Side-chain preferences of an antibody Fv against Elongin-A

This site on the TFIIS N-terminal domain of human Elongin-A posed a problem of mixed chemistry. Its mostly helical surface sets acidic and basic side chains among alanines, glycines and larger nonpolar residues, so a binder has to cover nonpolar surface without burying charges unpaired. Nothing was tested at the bench: all structures and binding outcomes here are a model's predictions.

Target sequence: ESALQVVEKLQARLAANPDPKKLLKYLKKLSTLPITVDILAETGVGKTVNSLRKHEHVGSFARDLVAQWKKLVPVE

Starting Fv: VH: QVQLVQSGAEVKKPGASVKVSCKASGYTFTDYYLNWMRQAPGQGLEWMGWIFPSEGIAKYADKFQGRVTFTLDTSISTAYMELSRLRSDDTAVYYCARALRRGSAVDYWGQGTLVTVSS VL: DVVMTQSPLSLPVTLGQPASISCRSSQSLSSQWLPTPVHWYLQKPGQSPQLLIYKVSNRFSGVPDRFSGSGSGTDFTLKISRVEAEDVGVYYCMQTFEAPYTFGQGTKLEIK

The two are predicted to dock like this:
């Protein structure tokens, strides 16, 4: 199973707005994957995780992950 | 070749339910989202939601939340859309269409299923 | 919800002449994370819609190069460089930026 396929599955799970325990589980799994610019652009997972920035329970983890991924994106 | 074949036309009375099937072939069913749209006669297109067969997860447009259910039979590569408590303004052609990613374009469409709701 | 507004709604065109269809969104569809997900469809008379252009400017497989798309932010355009008889039908723009995904009202292209 490719990294792109795994990311798409996790993105769908995040978009379903699961409980905070599952949200954190999925975000942690995402953080272990070899995320590339192409994966971000193809799946839109960056937008999905960014929408969790202010989440009461997972916001800190989401912000850190977004910050790591912003380093991959060449413009603003 | 990618093909989505839908069930035949239905005539229903107000208050009834309808279940439309969409059988996929020519691609790996679990790799693609299926989106459902409808089109009232002489009108534009309206998105109803998507289902992701790999996860069995669905998203419904708020307008249809509580009245629509998407289900799957992955053994026969078939998706279903059931709309309950039908009203006359639910008369439309209903379409399934696939998309590779959540939020990507739907590329191939079923032929459409006319559902007529009349008293 | 994001509203997609098309203009014109009716577009009579002489064969061989160019055509242009505008689609405007009620909010910016730009994001640093993904290409803008605005798509264009043609529904020929009696048929299901067919994909023409995805992500603003990418032609779908088998679509003639006389079709092109452009735009950013809130303003998007579909252009046909030389209209042919087979181009008759209703054109829709669609956004998949956020749920609920929405279509424009449609532009009926006819040969005059």
């Amino acid at each position: 199973e490719s990294a792109l396929q795994v990311v798409e599955k996790l993105q769908a799970r995040l978009a379903a707005n699961p409980d905070p325990k599952k949200l954190l589980k999925y975000l942690k799994k995402l953080s272990t994957l070899p995320i590339t610019v192409d994966i971000l652009a193809e799946t839109g997972v960056g937008k999905t995780v960014n929408s969790l920035r202010k989440h009461e329970h997972v916001g800190s983890f989401a912000r850190d992950l977004v910050a790591q991924w912003k380093k991959l994106v060449p413009v603003e | 070749q990618v093909q989505l074949v839908q069930s035949g036309a239905e005539v229903k009375k107000p208050g009834a339910s309808v279940k439309v099937s969409c059988k996929a072939s020519g691609y790996t069913f679990t790799d693609y989202y299926l989106n459902w749209m409808r089109q009232a006669p002489g009108q534009g297109l309206e998105w109803m939601g998507w289902i992701f067969p790999s996860e069995g997860i669905a998203k419904y447009a708020d307008k249809f939340q509580g009245r629509v259910t998407f289900t799957l039979d992955t053994s026969i590569s078939t998706a279903y859309m059931e709309l309950s408590r039908l009203r006359s303004d639910d008369t439309a052609v209903y379409y399934c269409a696939r998309a590779l990613r959540r939020g990507s374009a739907v590329d191939y469409w079923g032929q459409g299923t006319l559902v007529t709701v009349s008293s | 919800d994001v509203v997609m507004t098309q203009s014109p709604l009716s577009l009579p065109v002489t064969l061989g002449q160019p055509a242009s269809i505008s689609c405007r969104s009620s909010q910016s569809l730009s994001s640093q994370w993904l290409p803008t997900p605005v798509h264009w469809y043609l529904q020929k008379p009696g048929q299901s819609p067919q994909l023409l252009i995805y992500k603003v400017s990418n032609r779908f497989s088998g679509v003639p190069d006389r079709f092109s798309g452009s735009g950013s932010g809130t303003d998007f355009t579909l252009k046909i460089s030389r209209v042919e008889a087979e181009d008759v039908g209703v054109y829709y723009c669609m956004q998949t930026f956020e749920a609920p995904y929405t279509f424009g009202q449609g532009t009926k292209l006819e040969i005059k």

Numbering is sequential along each chain. Binder residues are marked HC (heavy chain) or LC (light chain), and unmarked residues belong to the target. Each round was built on the incumbent, the best design so far.

Round 1 changed E to D at position 55 of HC, where the glutamate lay against K9 and formed a salt bridge with R13. The variant was far inferior by the score and was dropped. The model could not place it reliably; perhaps the shorter acid failed to reach a contact that the starting design relied on.

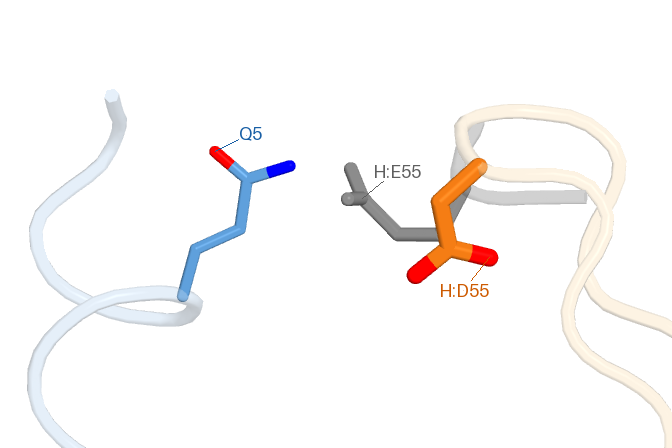
E to D at position 55 of HC, with the old binder overlaid on the new pose, the old side chain gray, the new one orange and target Q5 blue. Each close-up shows one of several predicted models, with close polar atoms joined by dashes; the description keeps to bonds found in a majority of the models.

Round 2 took the same neighbor of K9 and R13 and changed E to A at position 55 of HC. The calculation strongly disfavored it, and the starting design stayed. Again no dependable pose emerged, which suggested that this design needed the glutamate's reach, its charge or both.

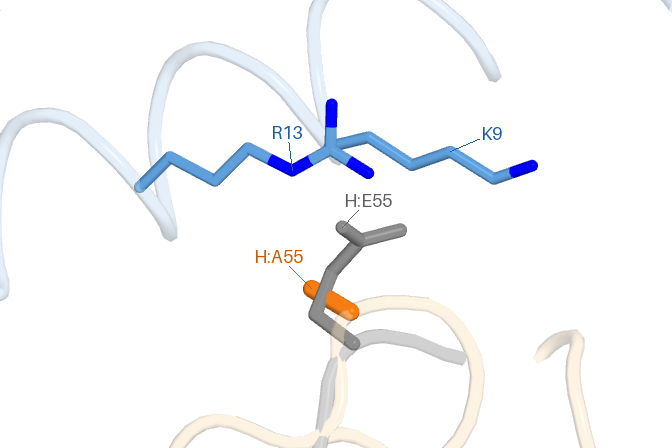
E to A at position 55 of HC, with target K9 and R13.

Round 3 made two LC edits, Q to I at position 32 and W to F at position 33. The glutamine grazed K70 and V73, while the tryptophan lay across L40, G46, K47, V66, W69, K70 and V73. The pair was probably inferior by the score and was not kept. Isoleucine remained peripheral, and phenylalanine held the patch except for K47, while LC L34 lost G44 and K47. The smaller ring may have loosened the loop's fit.

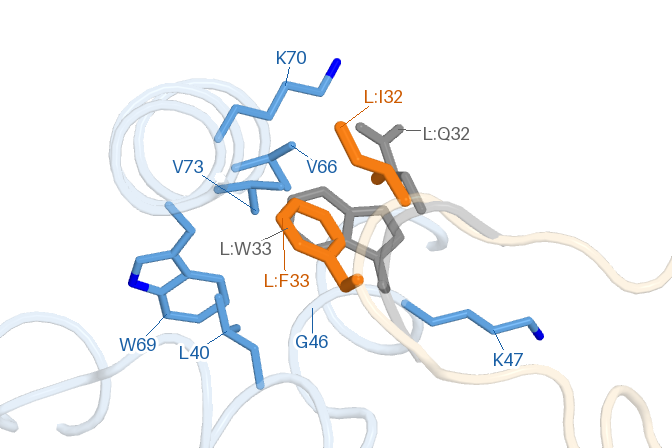
LC edits Q to I at position 32 and W to F at position 33, with target K47, W69, K70 and V73.

Round 4 changed R to M at position 102 of HC. The arginine had hydrogen bonded to Q11 and T48, made a backbone hydrogen bond with E8, and rested on Q11 and A15. The modelled interface improved, and this became the incumbent. Methionine covered Q11, A12 and A15, while HC R101 gained a salt bridge to E8 and HC Y33 lost hold of that residue. HC R101 and HC K59 also bonded to the backbones of E42 and A15, respectively. An uncharged chain likely suited this alanine-rich helix face better.

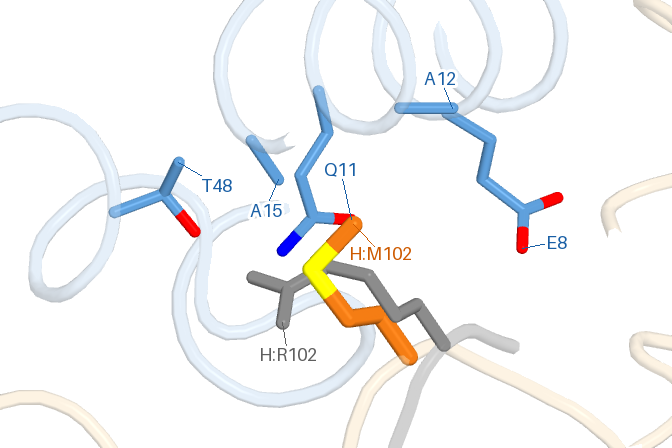
R to M at position 102 of HC, with target E8, Q11, A12, A15 and T48.

Round 5 combined W to V at position 50 and E to D at position 55 of HC with L to H at position 34 of LC. The tryptophan had touched A12 and A15, the glutamate K9 and R13, and the leucine G44 and K47. By the model, this variant was far less likely to bind, and it was discarded. With no trustworthy pose, blame could not be divided, although the aspartate had already fared badly alone.

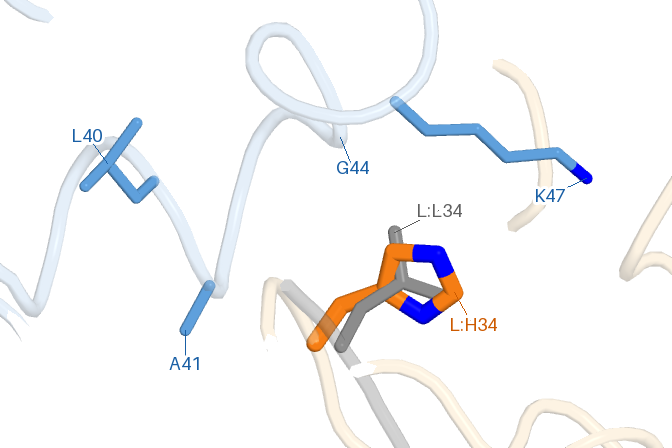
L to H at position 34 of LC, with target L40, A41, G44 and K47.

Round 6 changed E to D at position 98 of LC, where the glutamate only brushed K47. The calculation was essentially indifferent, so the incumbent stood. Aspartate formed a salt bridge with K47, whose benefit may have been offset by the cost of taking both charges from water.

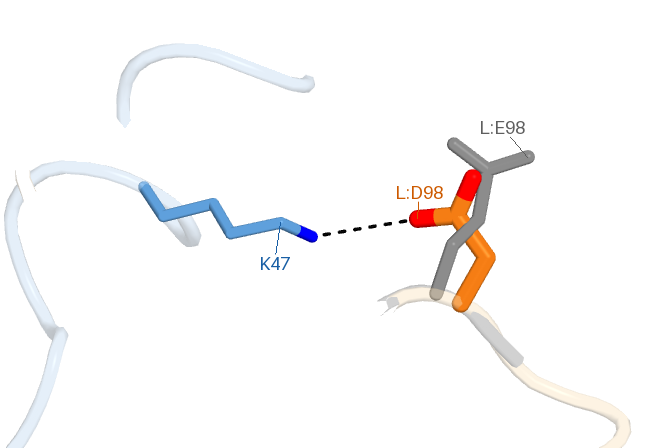
E to D at position 98 of LC, with target K47.

Round 7 changed W to F at position 50 of HC, where the indole covered A12 and A15. The edit was expected to reduce affinity and was rejected. Phenylalanine made no lasting target contact, and the hydrogen bonds to the A15 and E42 backbones disappeared, despite some new packing elsewhere. Alanines project very little, so reaching them probably took the larger ring.

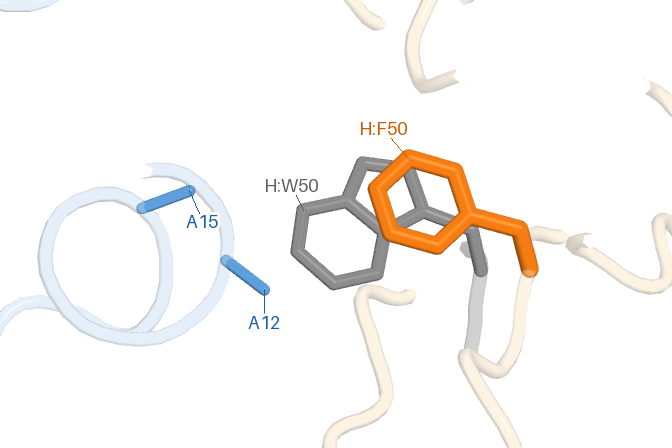
W to F at position 50 of HC, with target A12 and A15.

Round 8 made two HC edits, D to R at position 31 and M to L at position 102. The aspartate had no stable partner on the target, and the methionine touched Q11, A12 and A15. The pair was superior by the score, and both were carried forward. Arginine likewise found no partner, leucine kept Q11 and A15, and HC K59 lost its bond to A15. The contacts did not explain the gain, and neither edit could be credited alone.

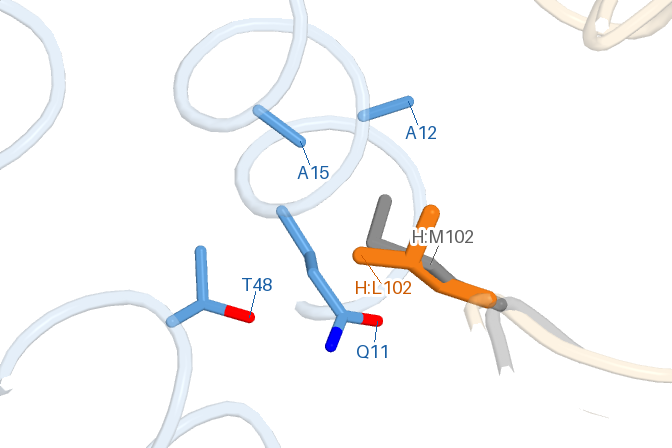
M to L at position 102 of HC, with target Q11, A12, A15 and T48.

Round 9 edited LC with W to F at position 33, T to S at position 36 and E to Q at position 98. Only the tryptophan had been in steady contact, with L40, G46, K47, V66, W69 and K70. The modelled interface deteriorated, and the incumbent remained. Phenylalanine gained V73 but lost K47, while the other two stayed clear of the target, making the ring change the likeliest cause.

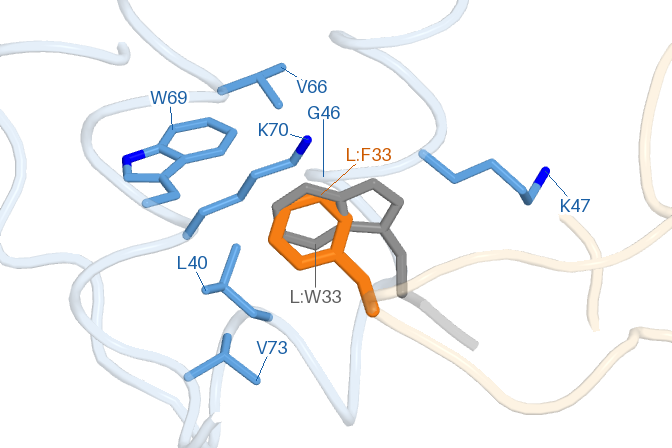
W to F at position 33 of LC, with target L40, K47, W69 and V73.

Round 10 changed F to Y at position 52 of HC, whose ring sat on A12. The two designs were about level by the score, and phenylalanine was retained. Tyrosine sat on A12 too, amid small shifts in other contacts. Its hydroxyl made no bond to the target and apparently added little.

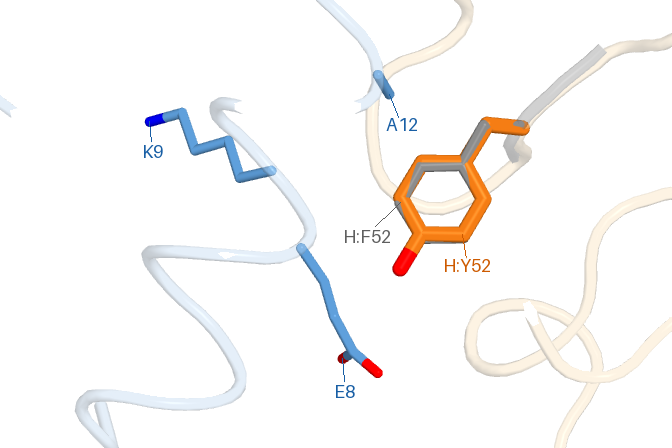
F to Y at position 52 of HC, with target E8, K9 and A12.

Round 11 changed W to S at position 50 of HC, where the tryptophan now rested on A15. This was expected to reduce affinity sharply and was set aside. No reliable pose was found, but the milder loss with phenylalanine suggested that aromatic bulk here helped seat the binder on the helix.

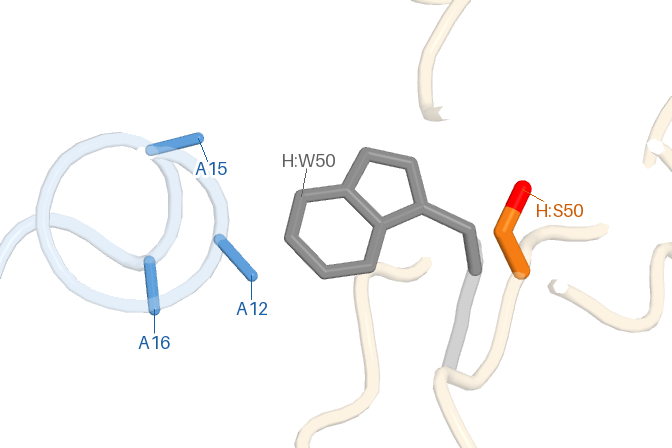
W to S at position 50 of HC, with target A12, A15 and A16.

Round 12 made the single edit W to F at position 33 of LC, against L40, G46, K47, V66, W69 and K70. The calculation disfavored it, and tryptophan stayed. Phenylalanine again traded K47 for V73, while HC E55 lost a salt bridge to K9 and HC L102 lost A15. The broader indole probably spanned the patch better, reaching the lysine as well as the nonpolar residues.

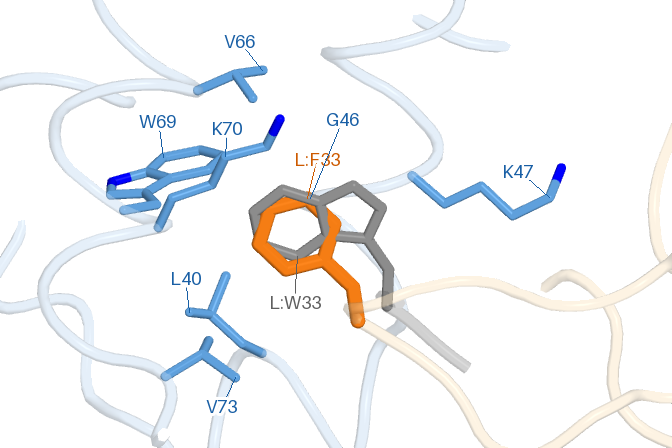
W to F at position 33 of LC, with target G46, K47, V66, W69 and K70.

Round 13 made two HC edits, E to S at position 55 and L to M at position 102. The glutamate had formed salt bridges with K9 and R13, and the leucine touched Q11 and A15. Predicted affinity was about unchanged, and neither edit was adopted. Serine only skimmed the helix, but methionine and HC I57 reached A12, HC F52 reached K9, and HC K59 bonded to the A15 backbone again. Those contacts may have compensated, since the glutamate was dispensable in this setting.

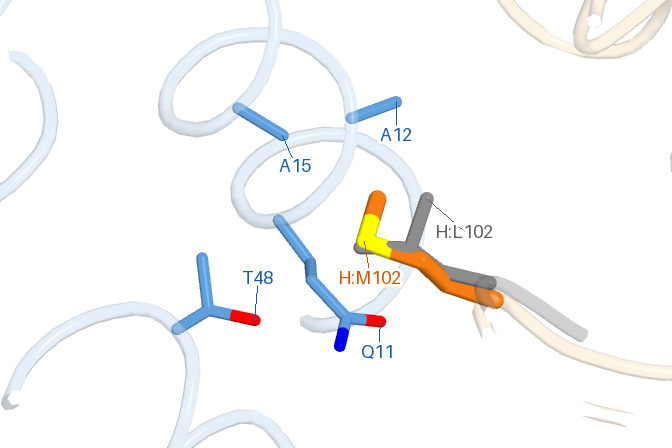
L to M at position 102 of HC, with target Q11, A12, A15 and T48.

Round 14 combined A to I at position 58 of HC with S to E at position 31 and F to Q at position 97 of LC. The alanine had grazed A16. Both LC residues lay against K47, with which the phenylalanine also made a backbone hydrogen bond. The variant was less likely to bind, by the model, and was dropped. Glutamine hydrogen bonded to K47, but isoleucine and glutamate made only glancing contacts, and LC W33 lost the lysine. Reduced packing around K47 was a plausible cause, though no edit was isolated.

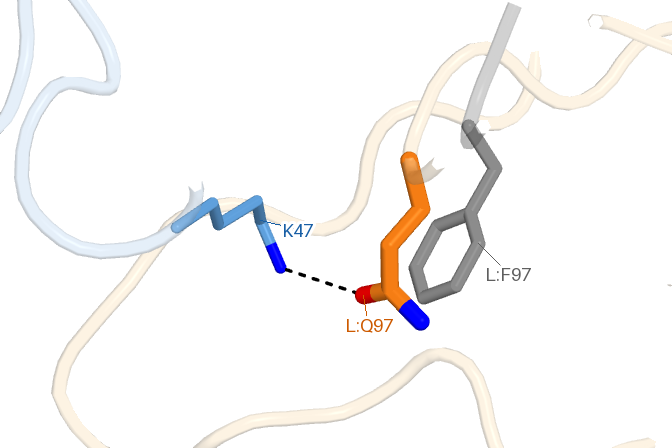
F to Q at position 97 of LC, with target K47.

Round 15 changed P to T at position 53 and L to I at position 102, both in HC. The proline had no persistent target contact, while the leucine met Q11 and A15. The calculation showed no real preference, leaving the incumbent in place. Threonine stayed off the target and isoleucine kept only Q11, a loss perhaps balanced by HC F52 reaching K9 and HC I57 reaching A12.

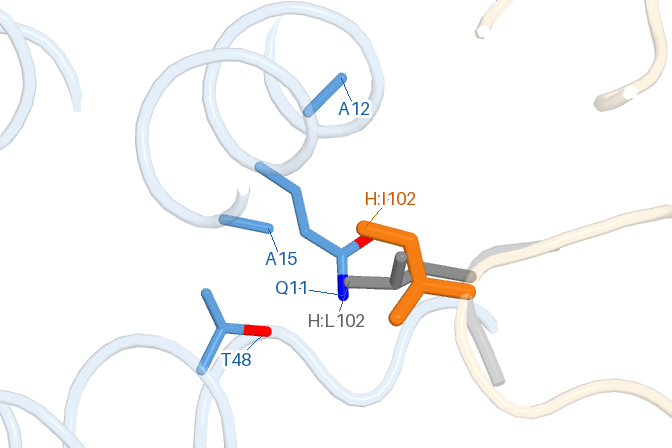
L to I at position 102 of HC, with target Q11, A12, A15 and T48.

Round 16 edited HC with L to I at position 34, I to V at position 57 and G to Y at position 103. The old isoleucine lightly touched A12, R13 and A16, and the other two had no steady contact. The calculation favored the set, which became the incumbent. HC I34 remained off the target, but HC V57 settled onto A12, R13 and A16. HC Y103 lay against G44 and K47 and hydrogen bonded to both the backbone and side chain of T48. Tyrosine may have filled vacant space while valine allowed a closer fit, but their contributions were not separated.

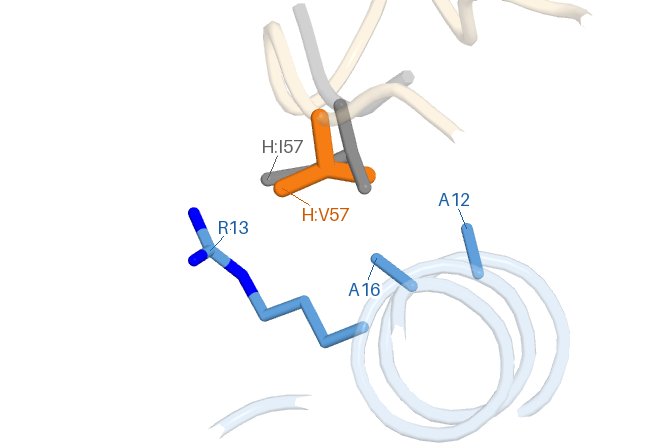
I to V at position 57 of HC, with target A12, R13 and A16.

Round 17 combined E to I at position 55 of HC with Q to T at position 32 and W to F at position 33 of LC. The glutamate had lain against K9 and R13, pairing with the latter's charge. The glutamine touched K70, and the tryptophan covered G46, K47, V66, W69, K70 and V73. The variant was about as likely to bind, by the model, and was not adopted. Isoleucine kept the packing on K9 and R13, threonine met V73, and phenylalanine exchanged K47 for L40. The accompanying edits or the newer background may have absorbed the smaller ring's cost.

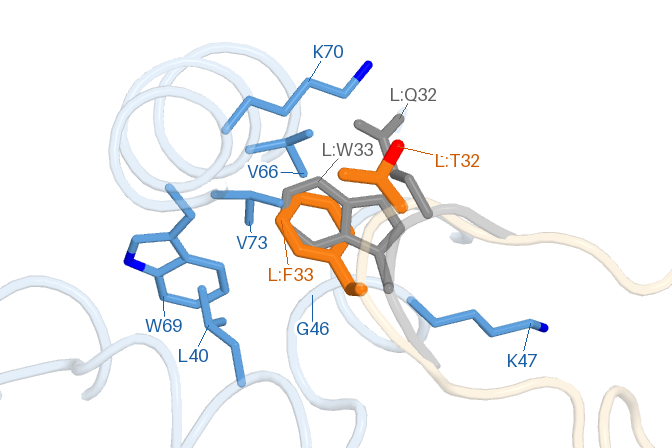
LC edits Q to T at position 32 and W to F at position 33, with target L40, K47, K70 and V73.

The best design came from round 16. It was far superior to the start by the score, and its interface was predicted with confidence. Its net edits were all in HC: D to R at position 31, L to I at position 34, I to V at position 57, R to L at position 102 and G to Y at position 103.

Final Fv: VH: QVQLVQSGAEVKKPGASVKVSCKASGYTFTRYYINWMRQAPGQGLEWMGWIFPSEGVAKYADKFQGRVTFTLDTSISTAYMELSRLRSDDTAVYYCARALRLYSAVDYWGQGTLVTVSS VL: DVVMTQSPLSLPVTLGQPASISCRSSQSLSSQWLPTPVHWYLQKPGQSPQLLIYKVSNRFSGVPDRFSGSGSGTDFTLKISRVEAEDVGVYYCMQTFEAPYTFGQGTKLEIK

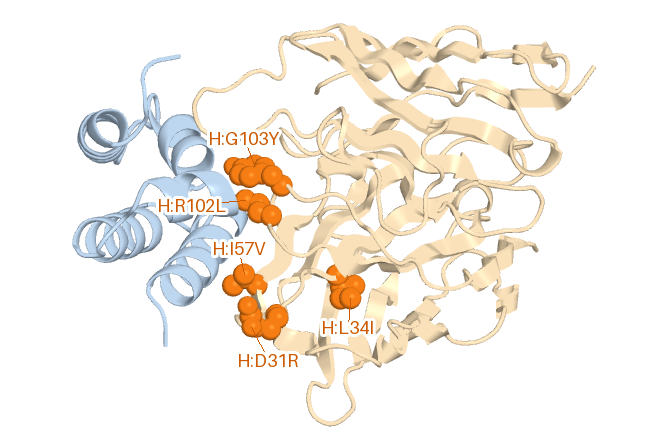
The final complex, with the target pale blue, the binder pale orange and side chains that differ from the start as orange spheres.

The predictions favored nonpolar cover over A12, A15 and A16, supplied by tryptophan at HC 50, an aromatic ring at HC 52, an aliphatic residue at HC 57 and leucine or a similar chain in place of arginine at HC 102. They also favored packing around K47, from HC Y103, LC L34, LC F97 and LC W33, whose indole extended over V66, W69 and K70. HC V57 and HC Y103 were supported only as part of a group of edits.

Charge pairing came from HC R101 with E8 and E42, and from HC E55 with R13. Glutamate was the safest predicted choice at HC 55: aspartate and alanine were heavily disfavored in the starting design, although serine and isoleucine were tolerated in later combinations. The calculations argued against shrinking HC W50, against shrinking LC W33 on its own and, more tentatively, against trading the packing around K47 for polar contacts.